User: The target is an AB hydrolase-1 domain-containing protein from the Terrabacteria group, possibly just one domain of it.

Its sequence is: MRTVISKDGTPIAFDQSGQGPALILVAGALCSRLSWSGPELAKLLAPYFTVYNYDRRGRGDSGDTRPYAVMREIEDIEVLIDEAGGSAYLYGHSSGLLLLLKQP

The starting design, an 80-residue minibinder, is: MLIAEVTFPNGEVFRYTADEIREMLKEPDLTPDERIILEALLLQMEKPNPGVEEYSLQANEDKKKGVVGTYHLRIFDPDN

The predicted pose of the binder on its target:
């Protein structure tokens, strides 16, 4: 597990696995026992991509800085893209998709 | 039987079974987008309790290379 500091100072925790072009996985806001699992997908894609699987702010090992805003989460993704070398594929699930659609 | 529906960035819609996705994954020249989408779909379709859910679009944001298109992915069972 590694950490990067977002623009507002919030620590964002992530795991990195694999080799190849960068891929960032963005989890959905609602999790159930039946929800898609980022770690399983990262394992399948690790032979082809350098996969970054992170905790969105306020979850897991990431910091919890209020107030929450879509722009803050977009900044978190931007810092992860910079950590990945300046470009990445992005895969979003559910509300993670909404964050990706807000990217210009 | 579960069906994966893929809406491509140009708006075209294709539907596949899990068996068809497995055959496509054998192709030697899959693009990065195809690899991500097909592996993600197959993973969800093969879960013990996959559900009838809509799954994410992929947006590829690359400031140096421009924006890659967005896909919409859905898994459903037309018999339910």
């Amino acid at each position: 597990m590694r950490t990067v500091i977002s623009k507002d100072g919030t620590p964002i925790a992530f795991d990195q696995s694999g080799q190849g072009p960068a891929l960032i996985l963005v989890a959905g806001a609602l999790c159930s026992r039946l929800s898609w699992s980022g770690p399983e997908l990262a394992k399948l894609l690790a032979p082809y991509f350098t996969v970054y699987n992170y905790d969105r702010r306020g979850r897991g090992d990431s910091g919890d800085t209020r107030p929450y805003a879509v722009m803050r989460e977009i900044e978190d993704i931007e810092v992860l893209i910079d950590e990945a070398g300046g470009s990445a594929y992005l895969y979003g699930h559910s509300s993670g998709l909404l964050l990706l659609l807000k990217q210009p | 039987m579960l069906i994966a529906e893929v809406t491509f960035p140009n708006g075209e819609v294709f539907r596949y079974t899990a068996d068809e996705i497995r055959e496509m994954l054998k192709e030697p020249d899959l693009t990065p987008d195809e690899r991500i989408i097909l592996e993600a779909l197959l993973l969800q379709m093969e879960k013990p309790n996959p559900g009838v859910e809509e799954y994410s679009l992929q947006a590829n944001e690359d400031k140096k290379k421009g924006v890659v298109g967005t896909y919409h992915l859905r898994i459903f069972d037309p018999d339910n």

What is the site like?

Expert: It is largely hydrophobic. The binder's second helix lies across the target's Leu23, Leu41, Leu44, Leu45, Phe49, Tyr89 and Tyr91, while its third strand meets the target's Leu90 and His93. All structures and outcomes here are computed predictions, plausible but unverified by measurement. Each trial alters the best binder so far, called the reference.

User: Would Ile36Val with Lys63Ile hurt the binder's grip on the target?

Expert: Yes, it is predicted to weaken binding. The binder's Ile36, in the second helix, nestles among the target's Leu23, Phe49, Tyr89 and Tyr91, while its loop residue Lys63 only grazes target Pro104. The variant has no reliable placement, and this trial cannot separate the substitutions.

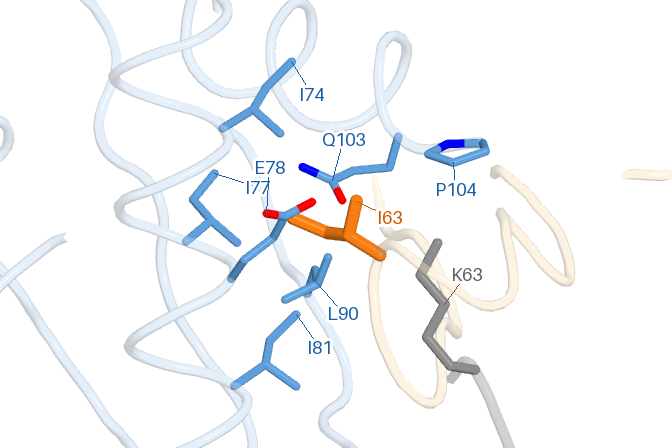
Lys63Ile, overlaid on the earlier pose near target Ile81, Gln103 and Pro104, with the old side chain gray, the new one orange and target residues blue. Throughout, dashed lines are the polar contacts of just the one model drawn; a bond that most other predictions lack is treated as absent in the text.

User: Is Gln44Met with Lys64Asn likely to make the binder stickier?

Expert: No, it is expected to be less sticky. The binder's helical Gln44 brushes target Ser37, and its loop residue Lys64 has no lasting contact. The variant's pose is uncertain, and such sparse contacts do not explain the loss.

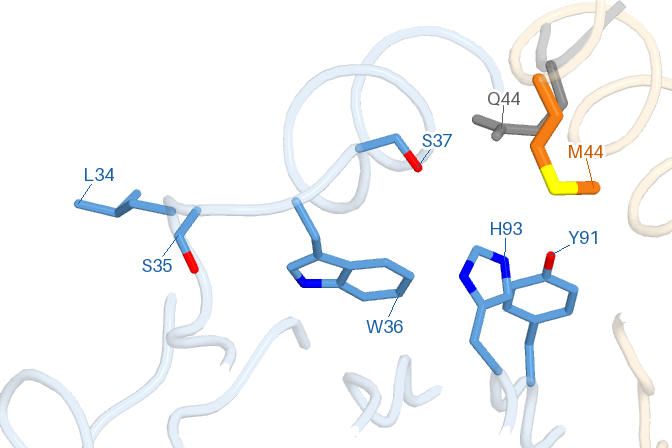
Gln44Met near target Trp36, Ser37 and Tyr91.

User: Is Ile36Ala a gain or a loss for binding?

Expert: A large predicted loss, with no dependable pose. Alanine probably leaves a hollow where isoleucine fills the space between the target's Leu23, Phe49, Tyr89 and Tyr91. The starting design remains the reference.

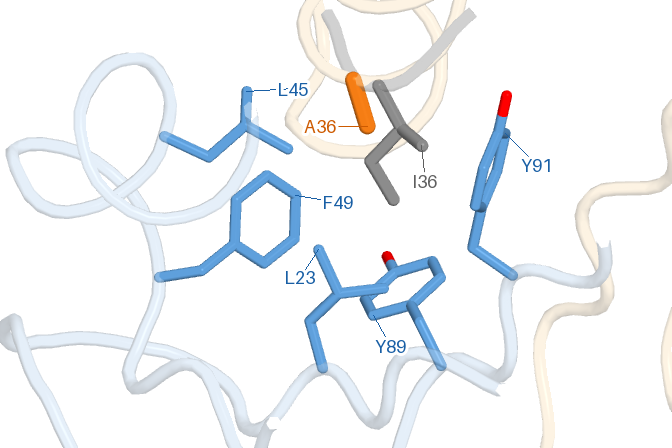
Ile36Ala amid target Leu23, Leu45, Phe49, Tyr89 and Tyr91.

User: Would Ala59Gln loosen the binder's hold?

Expert: No, it is predicted to improve it. Ala59, in the binder's third strand, makes no steady contact, whereas the longer glutamine reaches target Tyr89. The binder's Tyr55, Leu57 and Asn60 also gain packing against target Gly92, Tyr89 and Ile81, respectively, suggesting that the whole strand settles closer. Ala59Gln is carried forward.

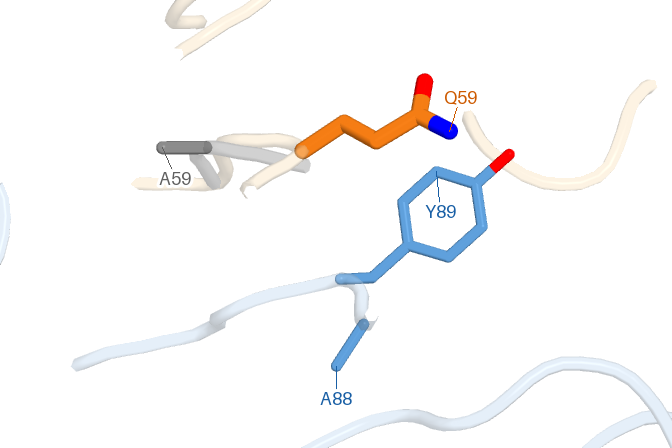
Ala59Gln beside target Ala88 and Tyr89, with the old binder overlaid on the new pose.

User: Should Ile36Met with Glu53Tyr make it stickier?

Expert: No, it is modelled as far less sticky, with no trustworthy pose. In the reference, Ile36 fills its hydrophobic patch, now including target Leu45, and the binder's loop residue Glu53 hydrogen-bonds to target His93. Flexible methionine may fit poorly, tyrosine may forfeit that bond, or both.

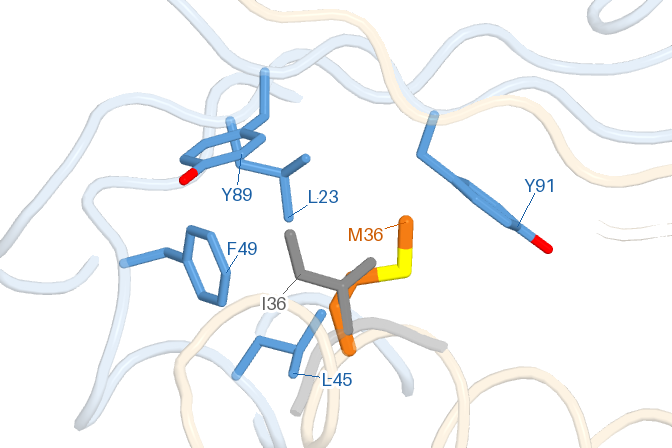
Ile36Met among target Leu23, Leu45, Phe49, Tyr89 and Tyr91.

User: In your view, is Ile36Val alone a gain or a loss?

Expert: A loss, by the prediction. Valine keeps the target's Leu23, Leu45, Phe49 and Tyr91 but no longer reaches Tyr89. It is branched like isoleucine and one carbon smaller, so even a small gap here seems costly.

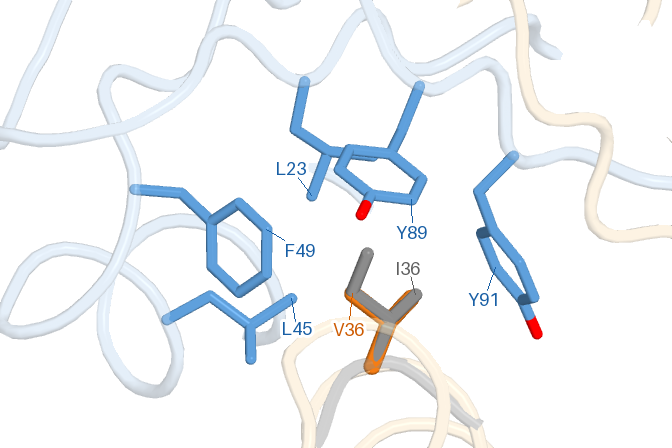
Ile36Val facing target Leu23, Phe49, Tyr89 and Tyr91.

User: Would Ile36Leu with Gln44Lys hurt the grip?

Expert: Yes, computed binding is much weaker. Leucine retains only the target's Leu23 and Phe49, and lysine loses the faint touch on target Ser37. Hydrogen bonds from binder Asp33 and Glu53 to target Tyr89 and His93 vanish, as does binder Arg35's packing on target Phe49. Leucine matches isoleucine in size, so its branching may be the problem, though the lysine could contribute.

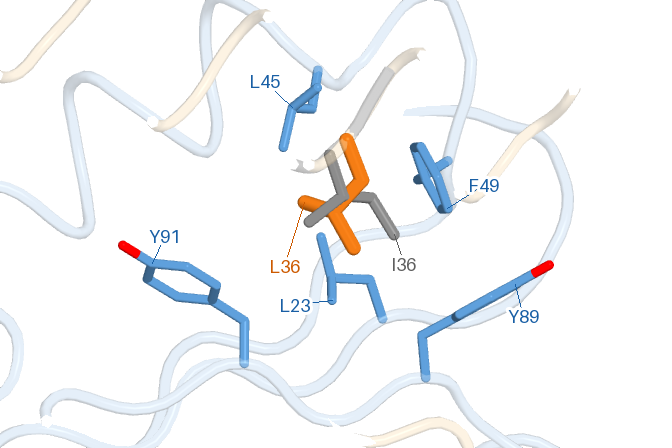
Ile36Leu with target Leu23, Leu45, Phe49, Tyr89 and Tyr91.

User: Is Phe8Glu with Glu61Gln likely to make the binder stickier?

Expert: Yes, it is predicted to be stickier. Binder position 8, in the first strand, has no steady target contact before or after. In the third strand, Glu61 skims the target's Gly86 and Ser87, and glutamine skims only Ser87. These contacts do not account for the gain. Both substitutions enter the reference.

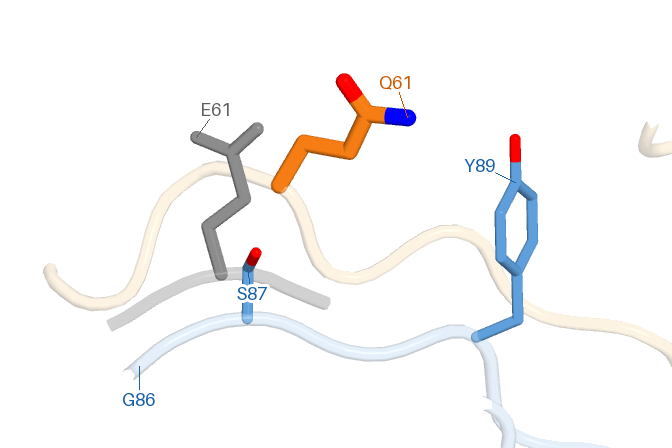
Glu61Gln near target Gly86, Ser87 and Tyr89.

User: Does Val67Ala come out as a gain or a loss?

Expert: Seemingly neither; the prediction is a wash. Val67, in the binder's fourth strand, only grazes target Leu100, and alanine has no stable contact, so there is probably little to lose. The reference keeps valine.

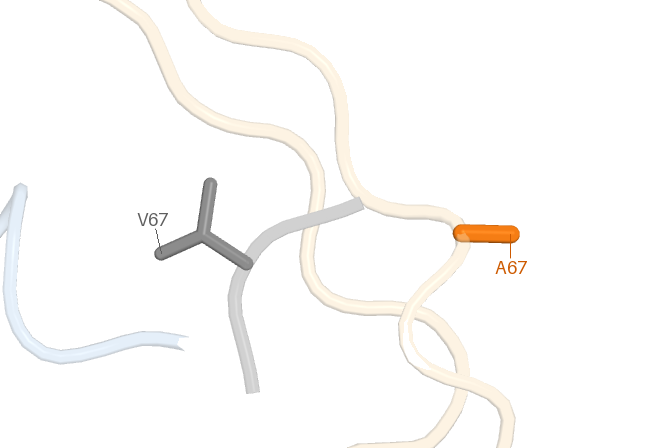
Val67Ala, with the old binder overlaid on the new pose and no target residue near enough to draw.

User: Would Glu39Tyr with Ser56Pro weaken the hold?

Expert: Yes, severely, according to the prediction, and no reliable pose emerges. The binder's helical Glu39 rests on target Leu45. Its third-strand Ser56 meets target Leu97 and shares a backbone hydrogen bond with target Gly92. Proline lacks an amide hydrogen and restricts the backbone, so it may disrupt strand pairing, but its effect is not isolated.

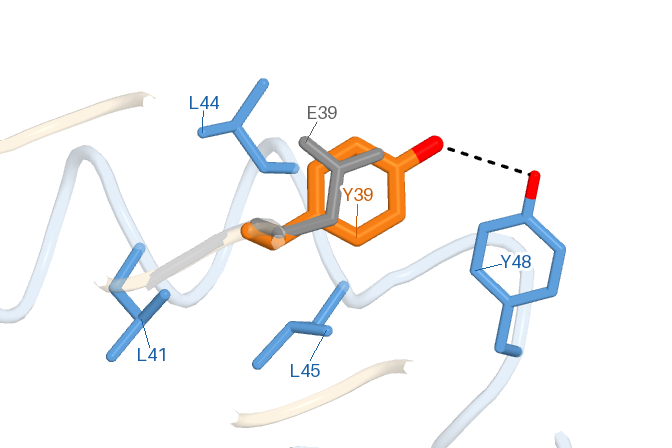
Glu39Tyr near target Leu41, Leu44, Leu45 and Tyr48.

User: Is Arg35Ile likely to add stickiness?

Expert: No, binding is expected to stay about the same. Arg35, in the binder's second helix, lies against the target's Leu45, Tyr48 and Phe49. Isoleucine keeps the aromatic contacts, suggesting that nonpolar packing matters more here than charge. The reference retains arginine.

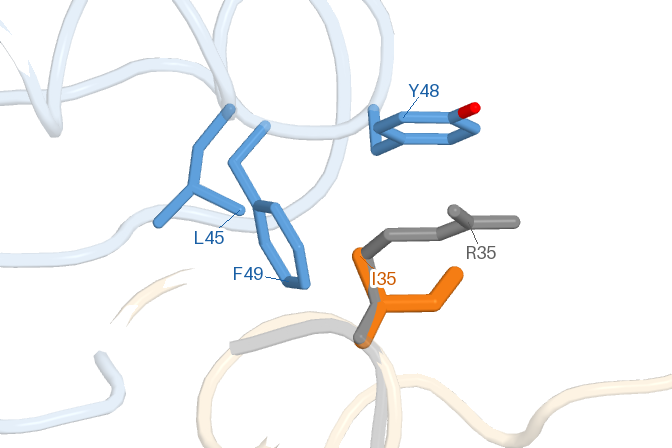
Arg35Ile beside target Leu45, Tyr48 and Phe49.

User: Would you call Leu57Ser a gain or a loss?

Expert: A predicted loss. Leu57, in the binder's third strand, presses against the target's Tyr89 and Tyr91, whereas serine merely brushes Leu90, Tyr91 and Leu97. Binder Asp33 also loses its hydrogen bond to target Tyr89, and binder Ile36 its contact with target Leu45. A small polar side chain probably cannot cover those rings.

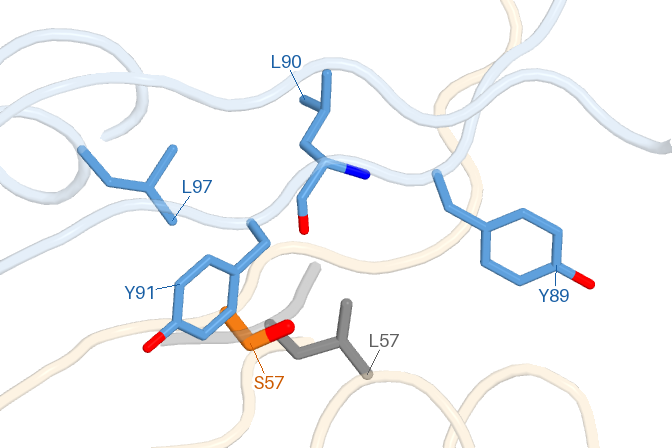
Leu57Ser near target Tyr89, Leu90, Tyr91 and Leu97.

User: Would Asp33Glu with Gln58Leu hurt the grip?

Expert: No, modelled binding improves. In the binder's second helix, Glu33 keeps aspartate's hydrogen bond to target Tyr89 and adds packing against it. In the third strand, position 58 trades a backbone bond with target Leu90 for leucine packing on target Tyr89 and Tyr91.

Nearby, binder Tyr55 gains a backbone bond to target Ser94. Binder Ser56 gives up its backbone bond to target Gly92 and instead hydrogen-bonds and packs with target Tyr91, which binder Ile36 and Tyr55 release. The strand appears to slide along its partner. Neither substitution can take sole credit, and both are carried forward.

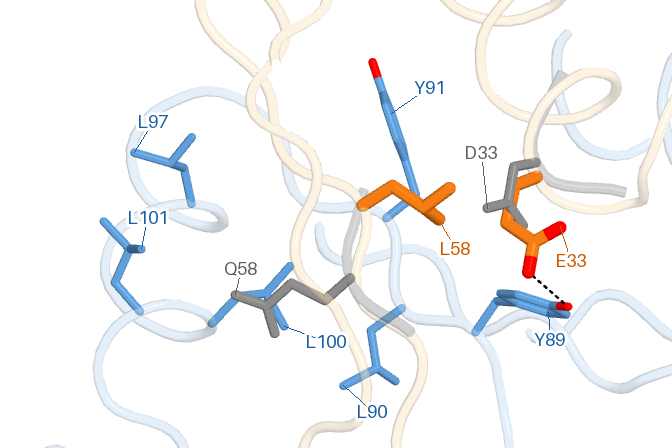
Gln58Leu and Asp33Glu with target Tyr89, Leu90, Tyr91 and Leu97.

User: Is Ala40Pro likely to make the binder stickier?

Expert: No, it is computed to be less sticky. Proline touches the target's Leu41 and Tyr91 just as alanine does, but binder Pro32 loses its packing and Glu33 its hydrogen bond with target Tyr89, and binder Arg35 leaves target Leu45. Proline probably distorts the second helix.

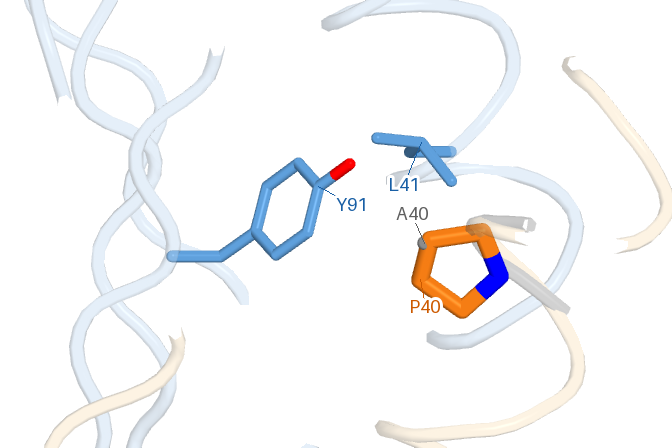
Ala40Pro against target Leu41 and Tyr91.

User: Is Leu43Glu with Val67Ala a gain or a loss?

Expert: An expected loss. Leu43, in the binder's second helix, contacts the target's Glu40, Leu41 and Leu44. Glutamate keeps these and hydrogen-bonds to target Ser37, while binder position 67 stays marginal. Binder Ile36 swaps target Leu45 for Tyr91, binder Leu58 leaves that tyrosine, and binder Gln61 loses a hydrogen bond to target Gln103. Since Val67Ala alone is neutral on an earlier reference, the likelier cause is a negative charge beside leucines and another glutamate.

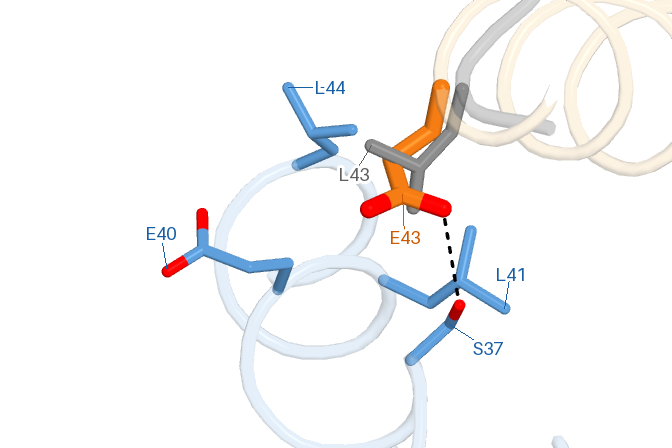
Leu43Glu among target Ser37, Glu40, Leu41 and Leu44.

User: Would Glu39Tyr with Leu73Ser hurt the binder's hold?

Expert: Yes, it is predicted to weaken it. Tyrosine extends beyond the target's Leu45 to Leu44 and Tyr48, but serine removes the fourth strand's packing on target Tyr91. Binder Ile36 picks up that ring, yet it and Arg35 lose target Leu45, and binder Glu33 loses its bond to target Tyr89. Either substitution could be responsible, since Glu39Tyr is not tested alone.

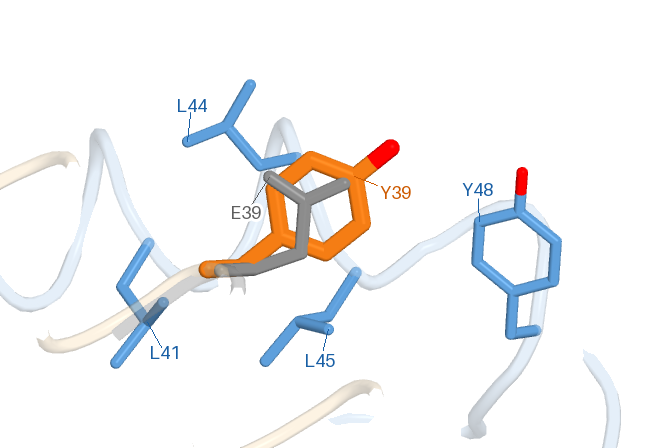
Glu39Tyr alongside target Leu41, Leu44, Leu45 and Tyr48.

User: Is Asn60Leu likely to make it stickier?

Expert: Yes, it is expected to be stickier. At this third-strand position, both residues lie against target Tyr89, and elsewhere binder Asp62 loses its packing on target Ser87. No new contact explains the gain, but nonpolar leucine may suit the ring better than an amide, which is costly to remove from water. Asn60Leu joins the reference.

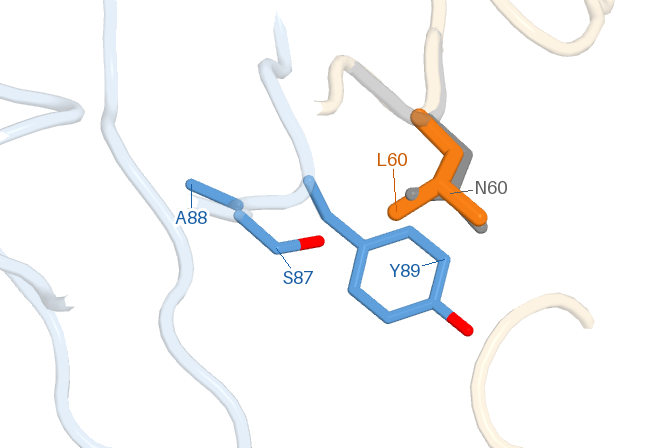
Asn60Leu beside target Ser87, Ala88 and Tyr89.

User: Which design is best overall?

Expert: The one combining Phe8Glu, Asp33Glu, Gln58Leu, Ala59Gln, Asn60Leu and Glu61Gln. It is predicted to bind far better than the start, and its interface is modelled with confidence.

Its sequence is: MLIAEVTEPNGEVFRYTADEIREMLKEPDLTPEERIILEALLLQMEKPNPGVEEYSLLQLQDKKKGVVGTYHLRIFDPDN

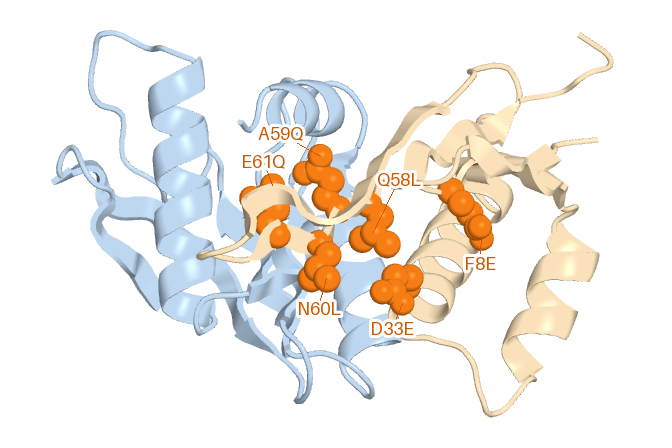
The whole final complex, with the target pale blue, the binder pale orange and side chains that differ from the start as orange spheres.

User: What does this target want from a binder?

Expert: The predictions favor a helix covering the hydrophobic patch and a strand pairing with the target's own. On the binder's helix, they favor isoleucine at 36, alanine at 40 and leucine at 43, with Glu33 hydrogen-bonding to target Tyr89. Position 35 accepts arginine or isoleucine against target Tyr48 and Phe49.

On the strand, the backbones of binder Tyr55, Leu57, Gln59 and Gln61 pair with target Ser94, Gly92, Leu90 and Ala88, and glutamine is preferred over alanine at 59. Just beyond, binder Lys63 forms a salt bridge with target Asp82. The favored design covers target Tyr89 and Tyr91 with leucines at 58, 60 and 73, while its Leu57 meets target Leu97, Leu100 and Leu101.

The predictions argue against shrinking binder Ile36, putting serine at 57 or placing proline at 40. With less certainty, because the substitutions come in pairs, they also disfavor leucine or methionine at 36, a negative charge at 43, proline in the pairing strand and serine at 73.